# Tuning a nanobody against an SH2 domain-containing protein

The target is an SH2 domain-containing protein from Euteleosteomorpha, possibly just one domain of it.

Target sequence: MPNQQPWYHSNITRSKAEDLLSKAARDGSFLIRDSESIQGAYALCVLYQKCVYTYRILPSEHMKLSVQASEGVPIRFFSVLPELVDAYYNPNMGLVTHLQYSVQR

Starting nanobody, numbered sequentially rather than by an antibody scheme: QVQLVESGGGLVQAGGSLRLSCAASGSVSILDDMGWYRQAPGKQRELVAAILGLSFKQYADSVKGRFTISRDNAKNTVYLQMNSLKPGDTAVYYCNLKRVFANYEDEYWGQGTQVTVSS

The two are predicted to dock like this:
Amino acid sequence: MPNQQPWYHSNITRSKAEDLLSKAARDGSFLIRDSESIQGAYALCVLYQKCVYTYRILPSEHMKLSVQASEGVPIRFFSVLPELVDAYYNPNMGLVTHLQYSVQR
Amino acid sequence: QVQLVESGGGLVQAGGSLRLSCAASGSVSILDDMGWYRQAPGKQRELVAAILGLSFKQYADSVKGRFTISRDNAKNTVYLQMNSLKPGDTAVYYCNLKRVFANYEDEYWGQGTQVTVSS
Repeated sequence: MPNQQPWYHSNITRSKAEDLLSKAARDGSFLIRDSESIQGAYALCVLYQKCVYTYRILPSEHMKLSVQASEGVPIRFFSVLPELVDAYYNPNMGLVTHLQYSVQR
Repeated sequence: QVQLVESGGGLVQAGGSLRLSCAASGSVSILDDMGWYRQAPGKQRELVAAILGLSFKQYADSVKGRFTISRDNAKNTVYLQMNSLKPGDTAVYYCNLKRVFANYEDEYWGQGTQVTVSS
């Protein structure tokens, strides 16, 4: 359950997420929140050079999750959010920077 | 840098069917959101159906069960199968493509195709 993960913030707004990440102030600080507009989707929010980058995590067929990263990056599917987060700790996965510091609830 | 060409509109009797097509050309990706909006005279443009990213589908409540959106990724073409058409479905139907990439969002529209459902 994503609710048991310290980086998961189930009911915060985009604005609150950006505030939390700005206060953390370190590149690679991240959190995941629920999408405000798409039920069953999440937003991966990553701080880089004082800007918050927000990536959609969309459900796909068979309950898999994928990140809408950059163009030309192969699409990866994950069964659960912790698996996704673990993969994106690696650099060069198509995010503006790899995940480094979880911003805990 | 993206062009959208719609086809398949026309006049049809209530209860009939139409299939709209929208071919995207230029700098397109299978991760782009594609879909259909419609605008009746005197009304605001409204979402009809969309595919977000690879496969997540949305439908307006008024068309659920009657309309089906699909996409042929090899052709960068989205389709709207419209069944059990009603006079209230009469509108100009616009194809839409949104490129969503981190904090970047770009949006493209077709010129629209008229659908007229006679009673």

All structures and binding changes here are a computer model's predictions, not experimental observations.

## Mutant 1

We begin with two replacements in the binder: L to I at position 52 in CDR2, and A to S at position 102 in CDR3. L52 rests against the target's I38, and A102 against its Y55.

Together they make predicted binding much weaker, so the starting design remains our reference. No reliable bound arrangement emerges. Both hydrophobic contacts are altered, one in shape and one in polarity, and we cannot separate their effects.

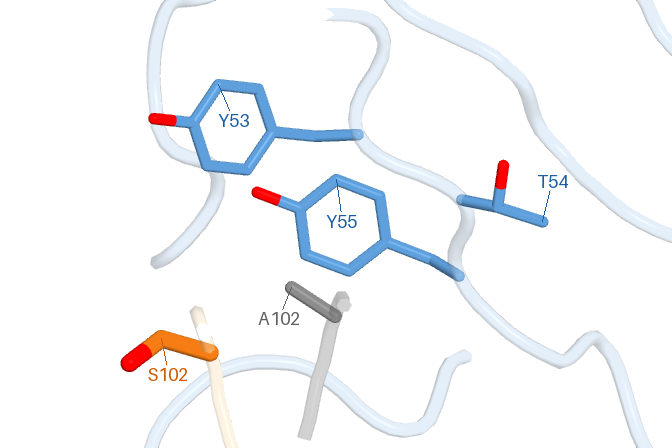
A to S at position 102, laid onto the starting design's pose near target Y53, T54 and Y55, with the old side chain gray, the new one orange and target residues blue. In every panel, a dashed line is a polar contact in that particular model; the text follows the consensus of the predictions, so the two can differ.

## Mutant 2

The replacements are A to P at position 102 and D to E at position 106, both in CDR3. A102 touches target Y55, while D106 has no lasting contact.

The predicted outcome for target engagement is an improvement, and this mutant becomes the reference. P102 lies against target Y53 and Y55, and its backbone hydrogen-bonds to that of target T54. E106 stays clear, and binder L31, L54 and F101 lose contacts with target I75, F77 and S70, respectively. Proline may hold the loop in register with the target strand, though this pair cannot establish that.

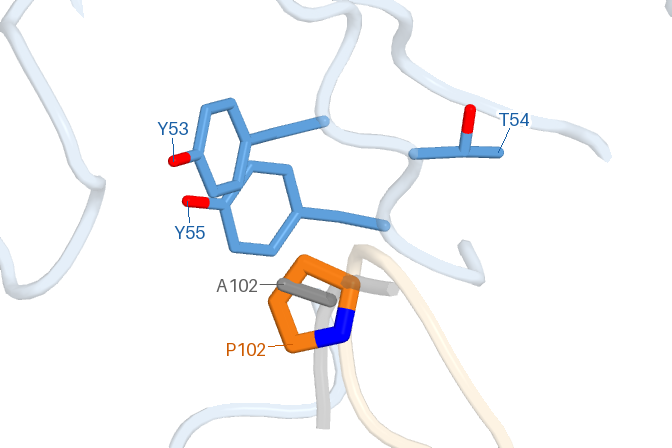
A to P at position 102, beside target Y53, T54 and Y55.

## Mutant 3

Next come F to Q at position 101 and P to N at position 102. F101 only grazes target T54, whereas P102 has its two tyrosine contacts and backbone bond.

This mutant's predicted binding underperforms the reference. Q101 finds no stable partner, and N102 keeps only target Y53. Losing Y55 and the hydrogen bond is a plausible cause, but either replacement could contribute.

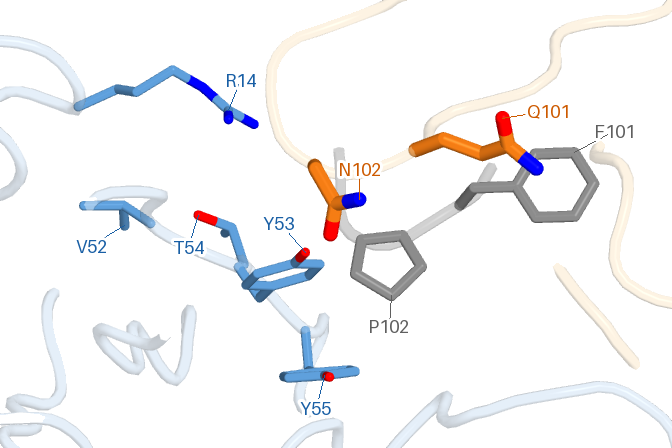
P to N at position 102 and F to Q at position 101, with target R14 and V52 through Y55.

## Mutant 4

In CDR2, consider F to P at position 56. The phenylalanine leans on target I38 and P59.

The replacement makes predicted binding weaker. P56 touches the same two residues, but the binder shifts. Its I30 and L31 gain contact with target I75, L31 also packs against Q68, and P102 loses its bond to target T54. Proline's backbone constraint probably disturbs the fit well beyond its own position.

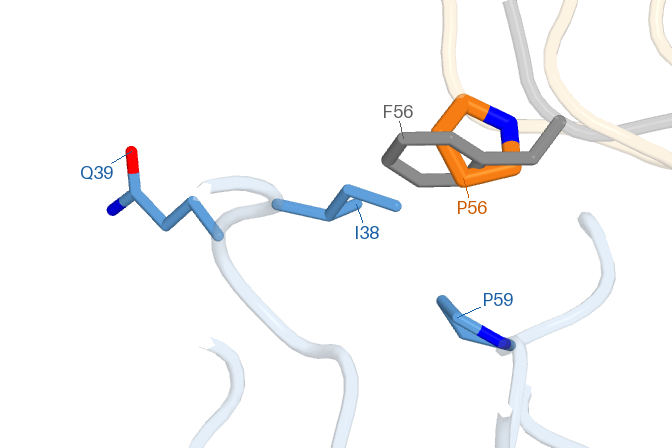
F to P at position 56, near target I38, Q39 and P59.

## Mutant 5

Here the replacement is E to D at position 107, a CDR3 residue with no persistent target contact.

The computed outcome is essentially no change, and we keep the reference. D107 also stays off the target, so shortening this side chain while preserving its charge presumably matters little.

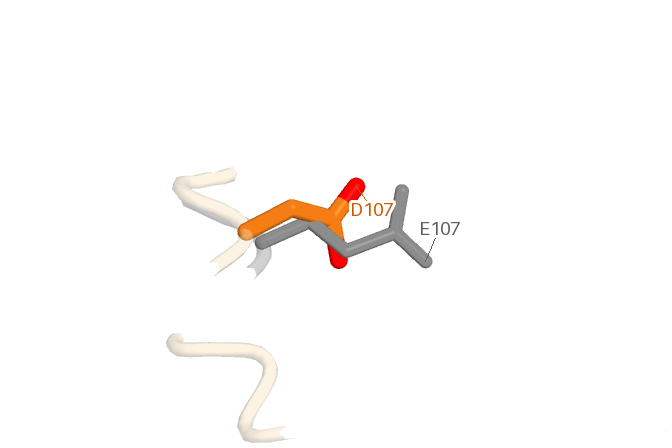
E to D at position 107, with no target residue close enough to draw.

## Mutant 6

This mutant combines D to Q at position 33 in CDR1 with P to F at position 102. D33 forms a salt bridge with target R56, and P102 sits along target Y53 to Y55.

Its predicted binding falls far below the reference, and the model cannot place it with confidence. Glutamine lacks the charge for a salt bridge, and phenylalanine is much bulkier than proline. Either could be responsible.

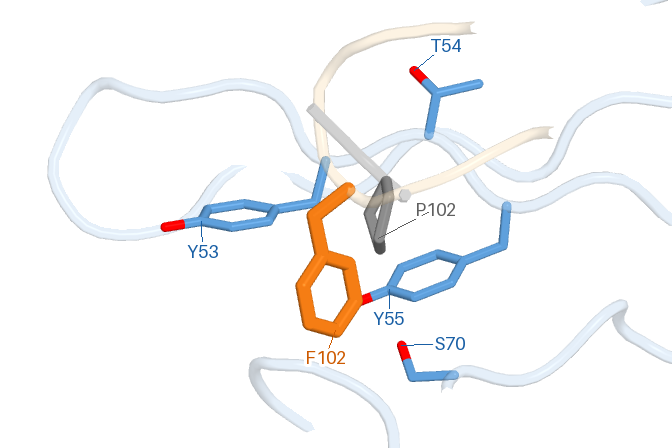
P to F at position 102, with target Y53, T54, Y55 and S70.

## Mutant 7

Now take F to L at position 56, where the aromatic ring contacts target I38 and P59.

The replacement makes predicted binding stronger, giving us a new reference. L56 keeps P59 and lets go of I38, so the contacts alone do not explain the gain. A smaller hydrophobic side chain that leaves the backbone unconstrained may simply fit more comfortably.

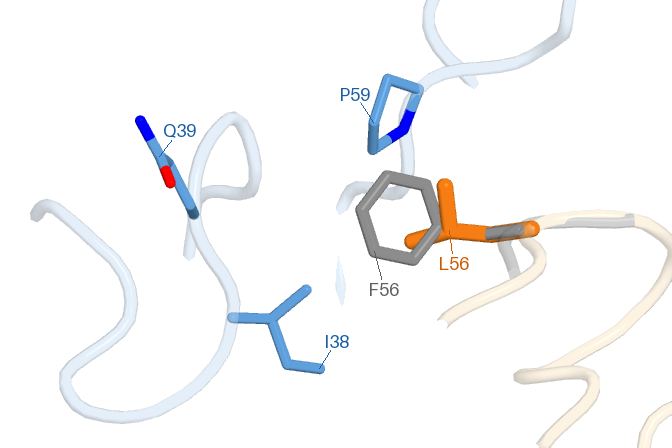
F to L at position 56, near target I38, Q39 and P59.

## Mutant 8

The replacement is P to L at position 102. Proline touches target Y53 and Y55 and pairs with the T54 backbone.

The predicted outcome is a large loss, with no dependable bound structure. Hydrophobicity alone seems insufficient here, since leucine projects farther and lacks the ring that restrains the loop.

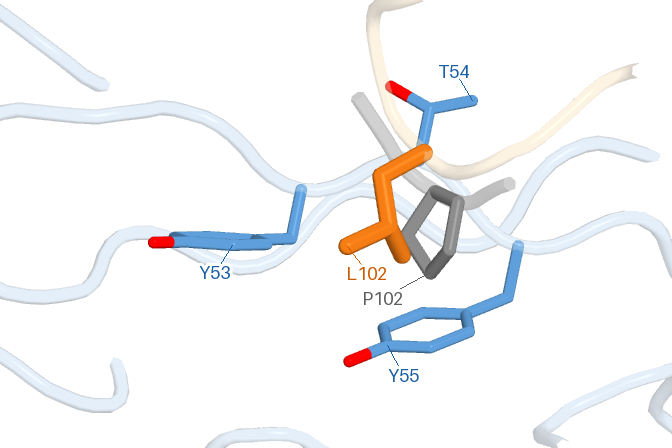
P to L at position 102, beside target Y53, T54 and Y55.

## Mutant 9

We pair S to V at position 29 in CDR1 with L to Y at position 52. S29 brushes target E71, and L52 rests on target I38.

The mutant is predicted to underperform the reference. V29 now packs against E71 and Y52 still meets I38, so the contacts offer no clear explanation. Tyrosine may be too bulky, but it is not tested alone.

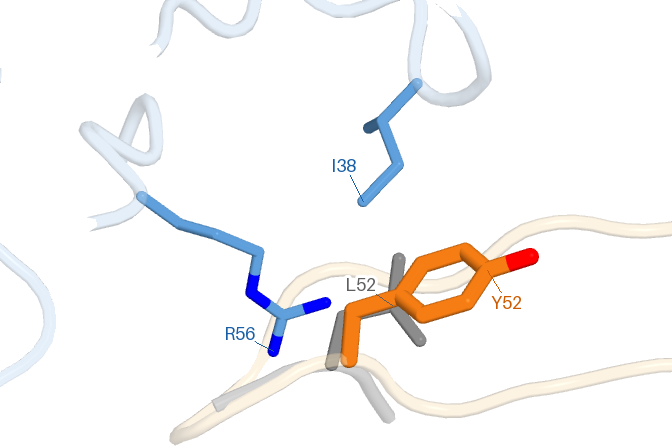
L to Y at position 52, with target I38 and R56.

## Mutant 10

Consider D to I at position 33, the binder's half of the salt bridge with target R56.

This replacement makes predicted binding far weaker, and no trustworthy pose is found. Isoleucine can neither balance the arginine's charge nor hydrogen-bond through its side chain. We can infer that the salt bridge is an important anchor.

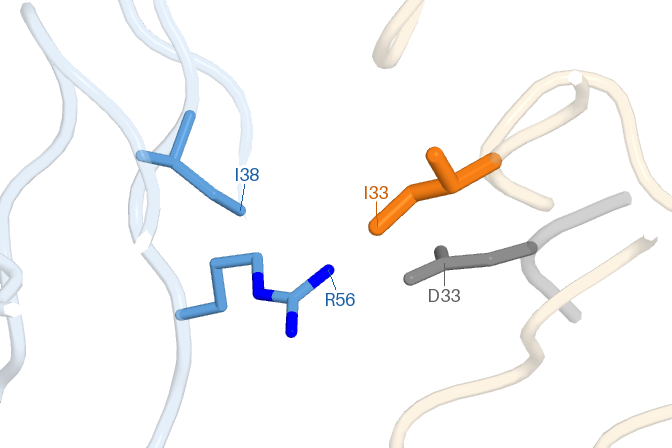
D to I at position 33, with target I38 and R56.

## Mutant 11

Two CDR3 replacements come together: V to S at position 100 and P to A at position 102. V100 lies against target R56, and P102 against the Y53 to Y55 strand.

The computed outcome for engagement is a large loss. S100 scarcely reaches R56, while A102 keeps both tyrosines but loses the T54 bond. Binder F101 gains contacts with target S70 and E71, and N103 bonds to the target's V52 backbone. These additions apparently cannot compensate.

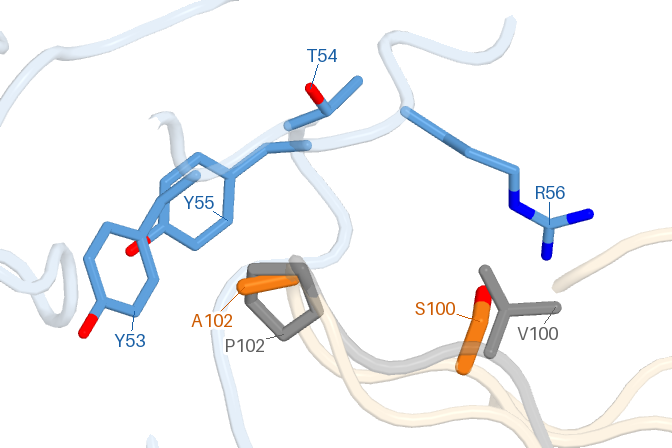
P to A at position 102 and V to S at position 100, with target Y53 through R56.

## Mutant 12

In CDR1, we have V to I at position 28. The valine makes only glancing contact with target E71.

Predicted binding parallels the reference, which we retain. I28 has no consistent contact, suggesting that this position is peripheral.

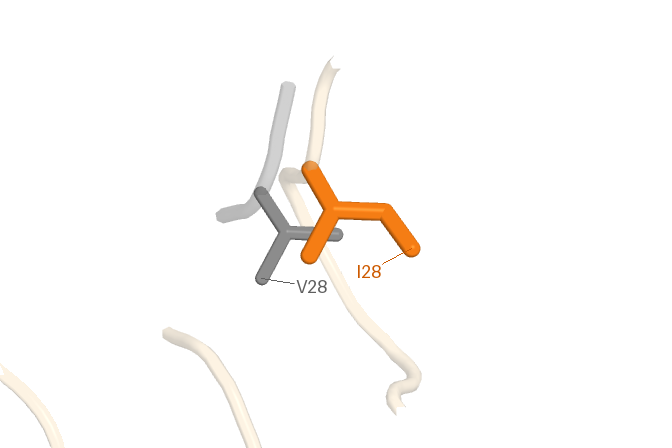
V to I at position 28, with no target residue close enough to draw.

## Mutant 13

The replacement is P to G at position 102, where proline meets both target tyrosines and the T54 backbone.

It makes predicted binding weaker. G102 only skims target T54, Y55, Q68 and A69, although binder S55 gains a backbone hydrogen bond and packing with target E61, and F101 reaches target A69. Glycine likely offers too little surface and too much flexibility.

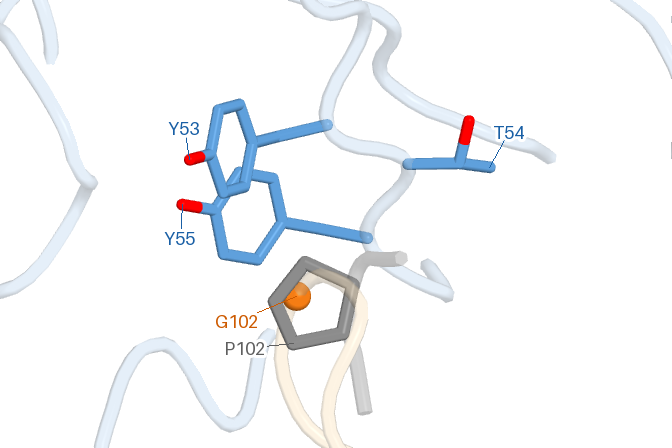
P to G at position 102, beside target Y53, T54 and Y55.

## Mutant 14

Next is P to A at position 102 by itself, again replacing the residue that engages target Y53, T54 and Y55.

The predicted outcome is a loss. A102 touches both tyrosines and binder F101 gains target S70, but the T54 bond disappears. Since E106 is still present, this comparison isolates proline's advantage over alanine and supports the idea that it positions the backbone. The drop is smaller than in mutant 11, which suggests that serine at position 100 carries its own cost.

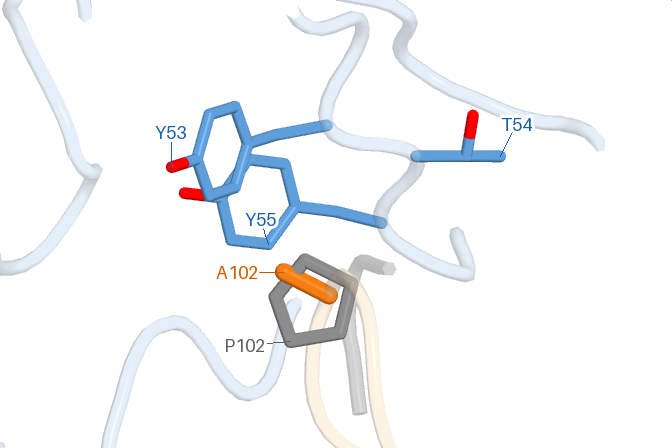
P to A at position 102, beside target Y53, T54 and Y55.

## Mutant 15

Now consider S to M at position 29, where serine is just within reach of target E71.

The mutant's computed binding is on a par with the reference, so the replacement is not kept. M29 packs against E71, but covering a charged loop residue with a nonpolar side chain probably earns little.

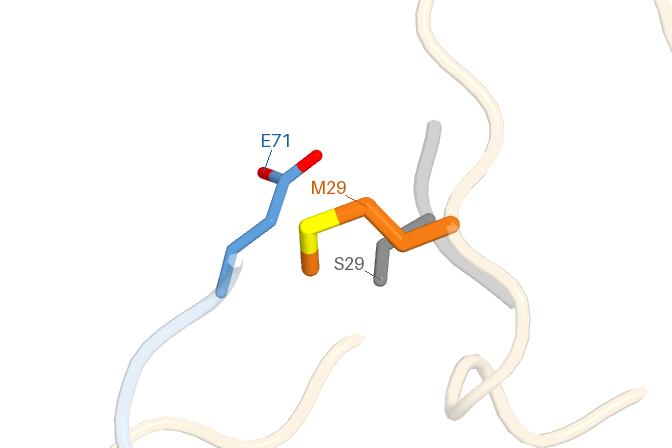
S to M at position 29, near target E71.

## Mutant 16

Here P to F at position 102 is made alone. The proline it replaces packs between contacts on target Y53 and Y55 and bonds to T54.

The replacement makes predicted binding much weaker. F102 touches both tyrosines, but the backbone bond is gone and binder N103 loses target Y53. The large ring probably pushes the loop out of register. This replacement could account for much of the loss in mutant 6, leaving glutamine's effect at position 33 unresolved.

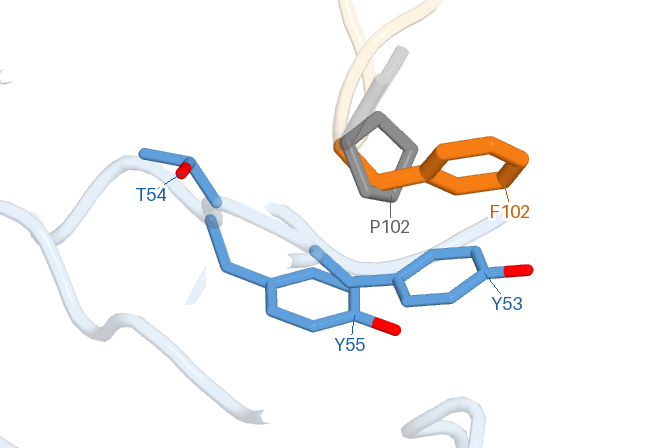
P to F at position 102, beside target Y53, T54 and Y55.

## Mutant 17

In CDR2, the replacement is G to N at position 53. Glycine makes only faint contact with target R56, L58 and Q68.

The predicted outcome is an improvement, and this mutant becomes the reference. N53 packs against target L58, Q68 and A69 and hydrogen-bonds to the A69 backbone. Nearby, binder L31 trades its backbone bond with target Q68 for packing on A69 and S70, and binder L54 moves from target I75 to A69. Asparagine seems to fill unused space while supplying a polar partner for the target loop.

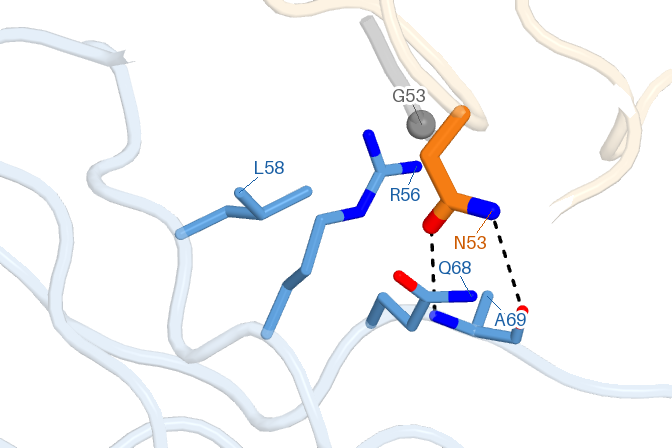
G to N at position 53, with target R56, L58, Q68 and A69.

## Mutant 18

Consider L to M at position 56. In the current reference, leucine touches target L58 and P59.

This mutant's predicted binding underperforms the reference. M56 keeps P59 but exchanges L58 for I38, and binder L31 gains target E71. The longer, more flexible methionine may fit this patch less snugly than branched leucine.

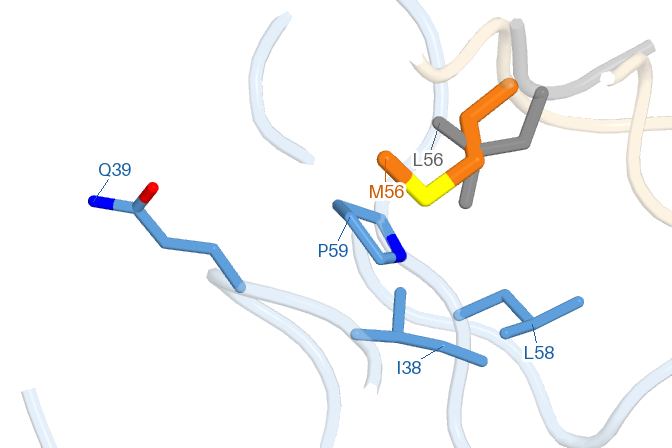
L to M at position 56, with target I38, Q39, L58 and P59.

## The resulting design

The best design is mutant 17, which has a confidently modelled interface and is predicted to bind far better than the start. It carries G to N at position 53, F to L at position 56, A to P at position 102 and D to E at position 106, the last never tested alone.

Final sequence: QVQLVESGGGLVQAGGSLRLSCAASGSVSILDDMGWYRQAPGKQRELVAAILNLSLKQYADSVKGRFTISRDNAKNTVYLQMNSLKPGDTAVYYCNLKRVFPNYEEEYWGQGTQVTVSS

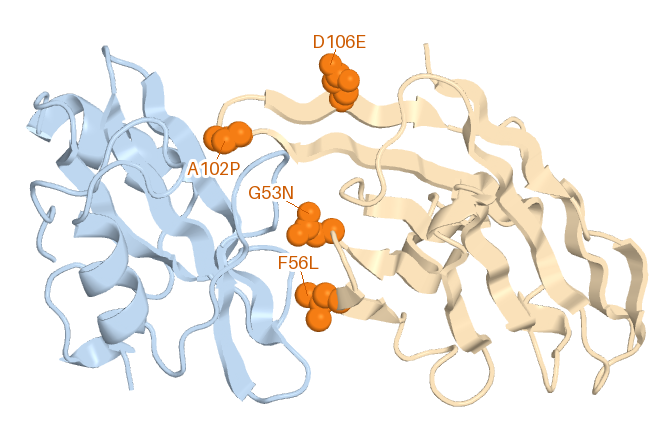
The whole final complex, with the target pale blue, the binder pale orange and side chains that differ from the start as orange spheres.

## What the target wants

Along the target's Y53 to Y55 strand, the predictions favor a compact, rigid residue at binder position 102. Proline supports both tyrosine packing and the T54 backbone bond, with binder N103 also resting on Y53. Alanine and glycine do less well, and leucine and phenylalanine far less well.

At target R56, they favor the negative charge of binder D33 and, more tentatively, the nonpolar packing of V100. At the target's Q68 to S70 loop, they favor a small hydrogen-bonding side chain, N53, accompanied by binder L31 and L54. Against target L58 and P59, leucine at binder position 56 is preferred to phenylalanine, proline or methionine. Binder L52 is worth keeping against target I38, although its alternatives appear only in double mutants.

The predictions argue against removing the salt bridge, crowding position 102 or restraining CDR2 with proline at position 56. The single replacements tried at peripheral binder positions 28, 29 and 107 offer no clear predicted gain.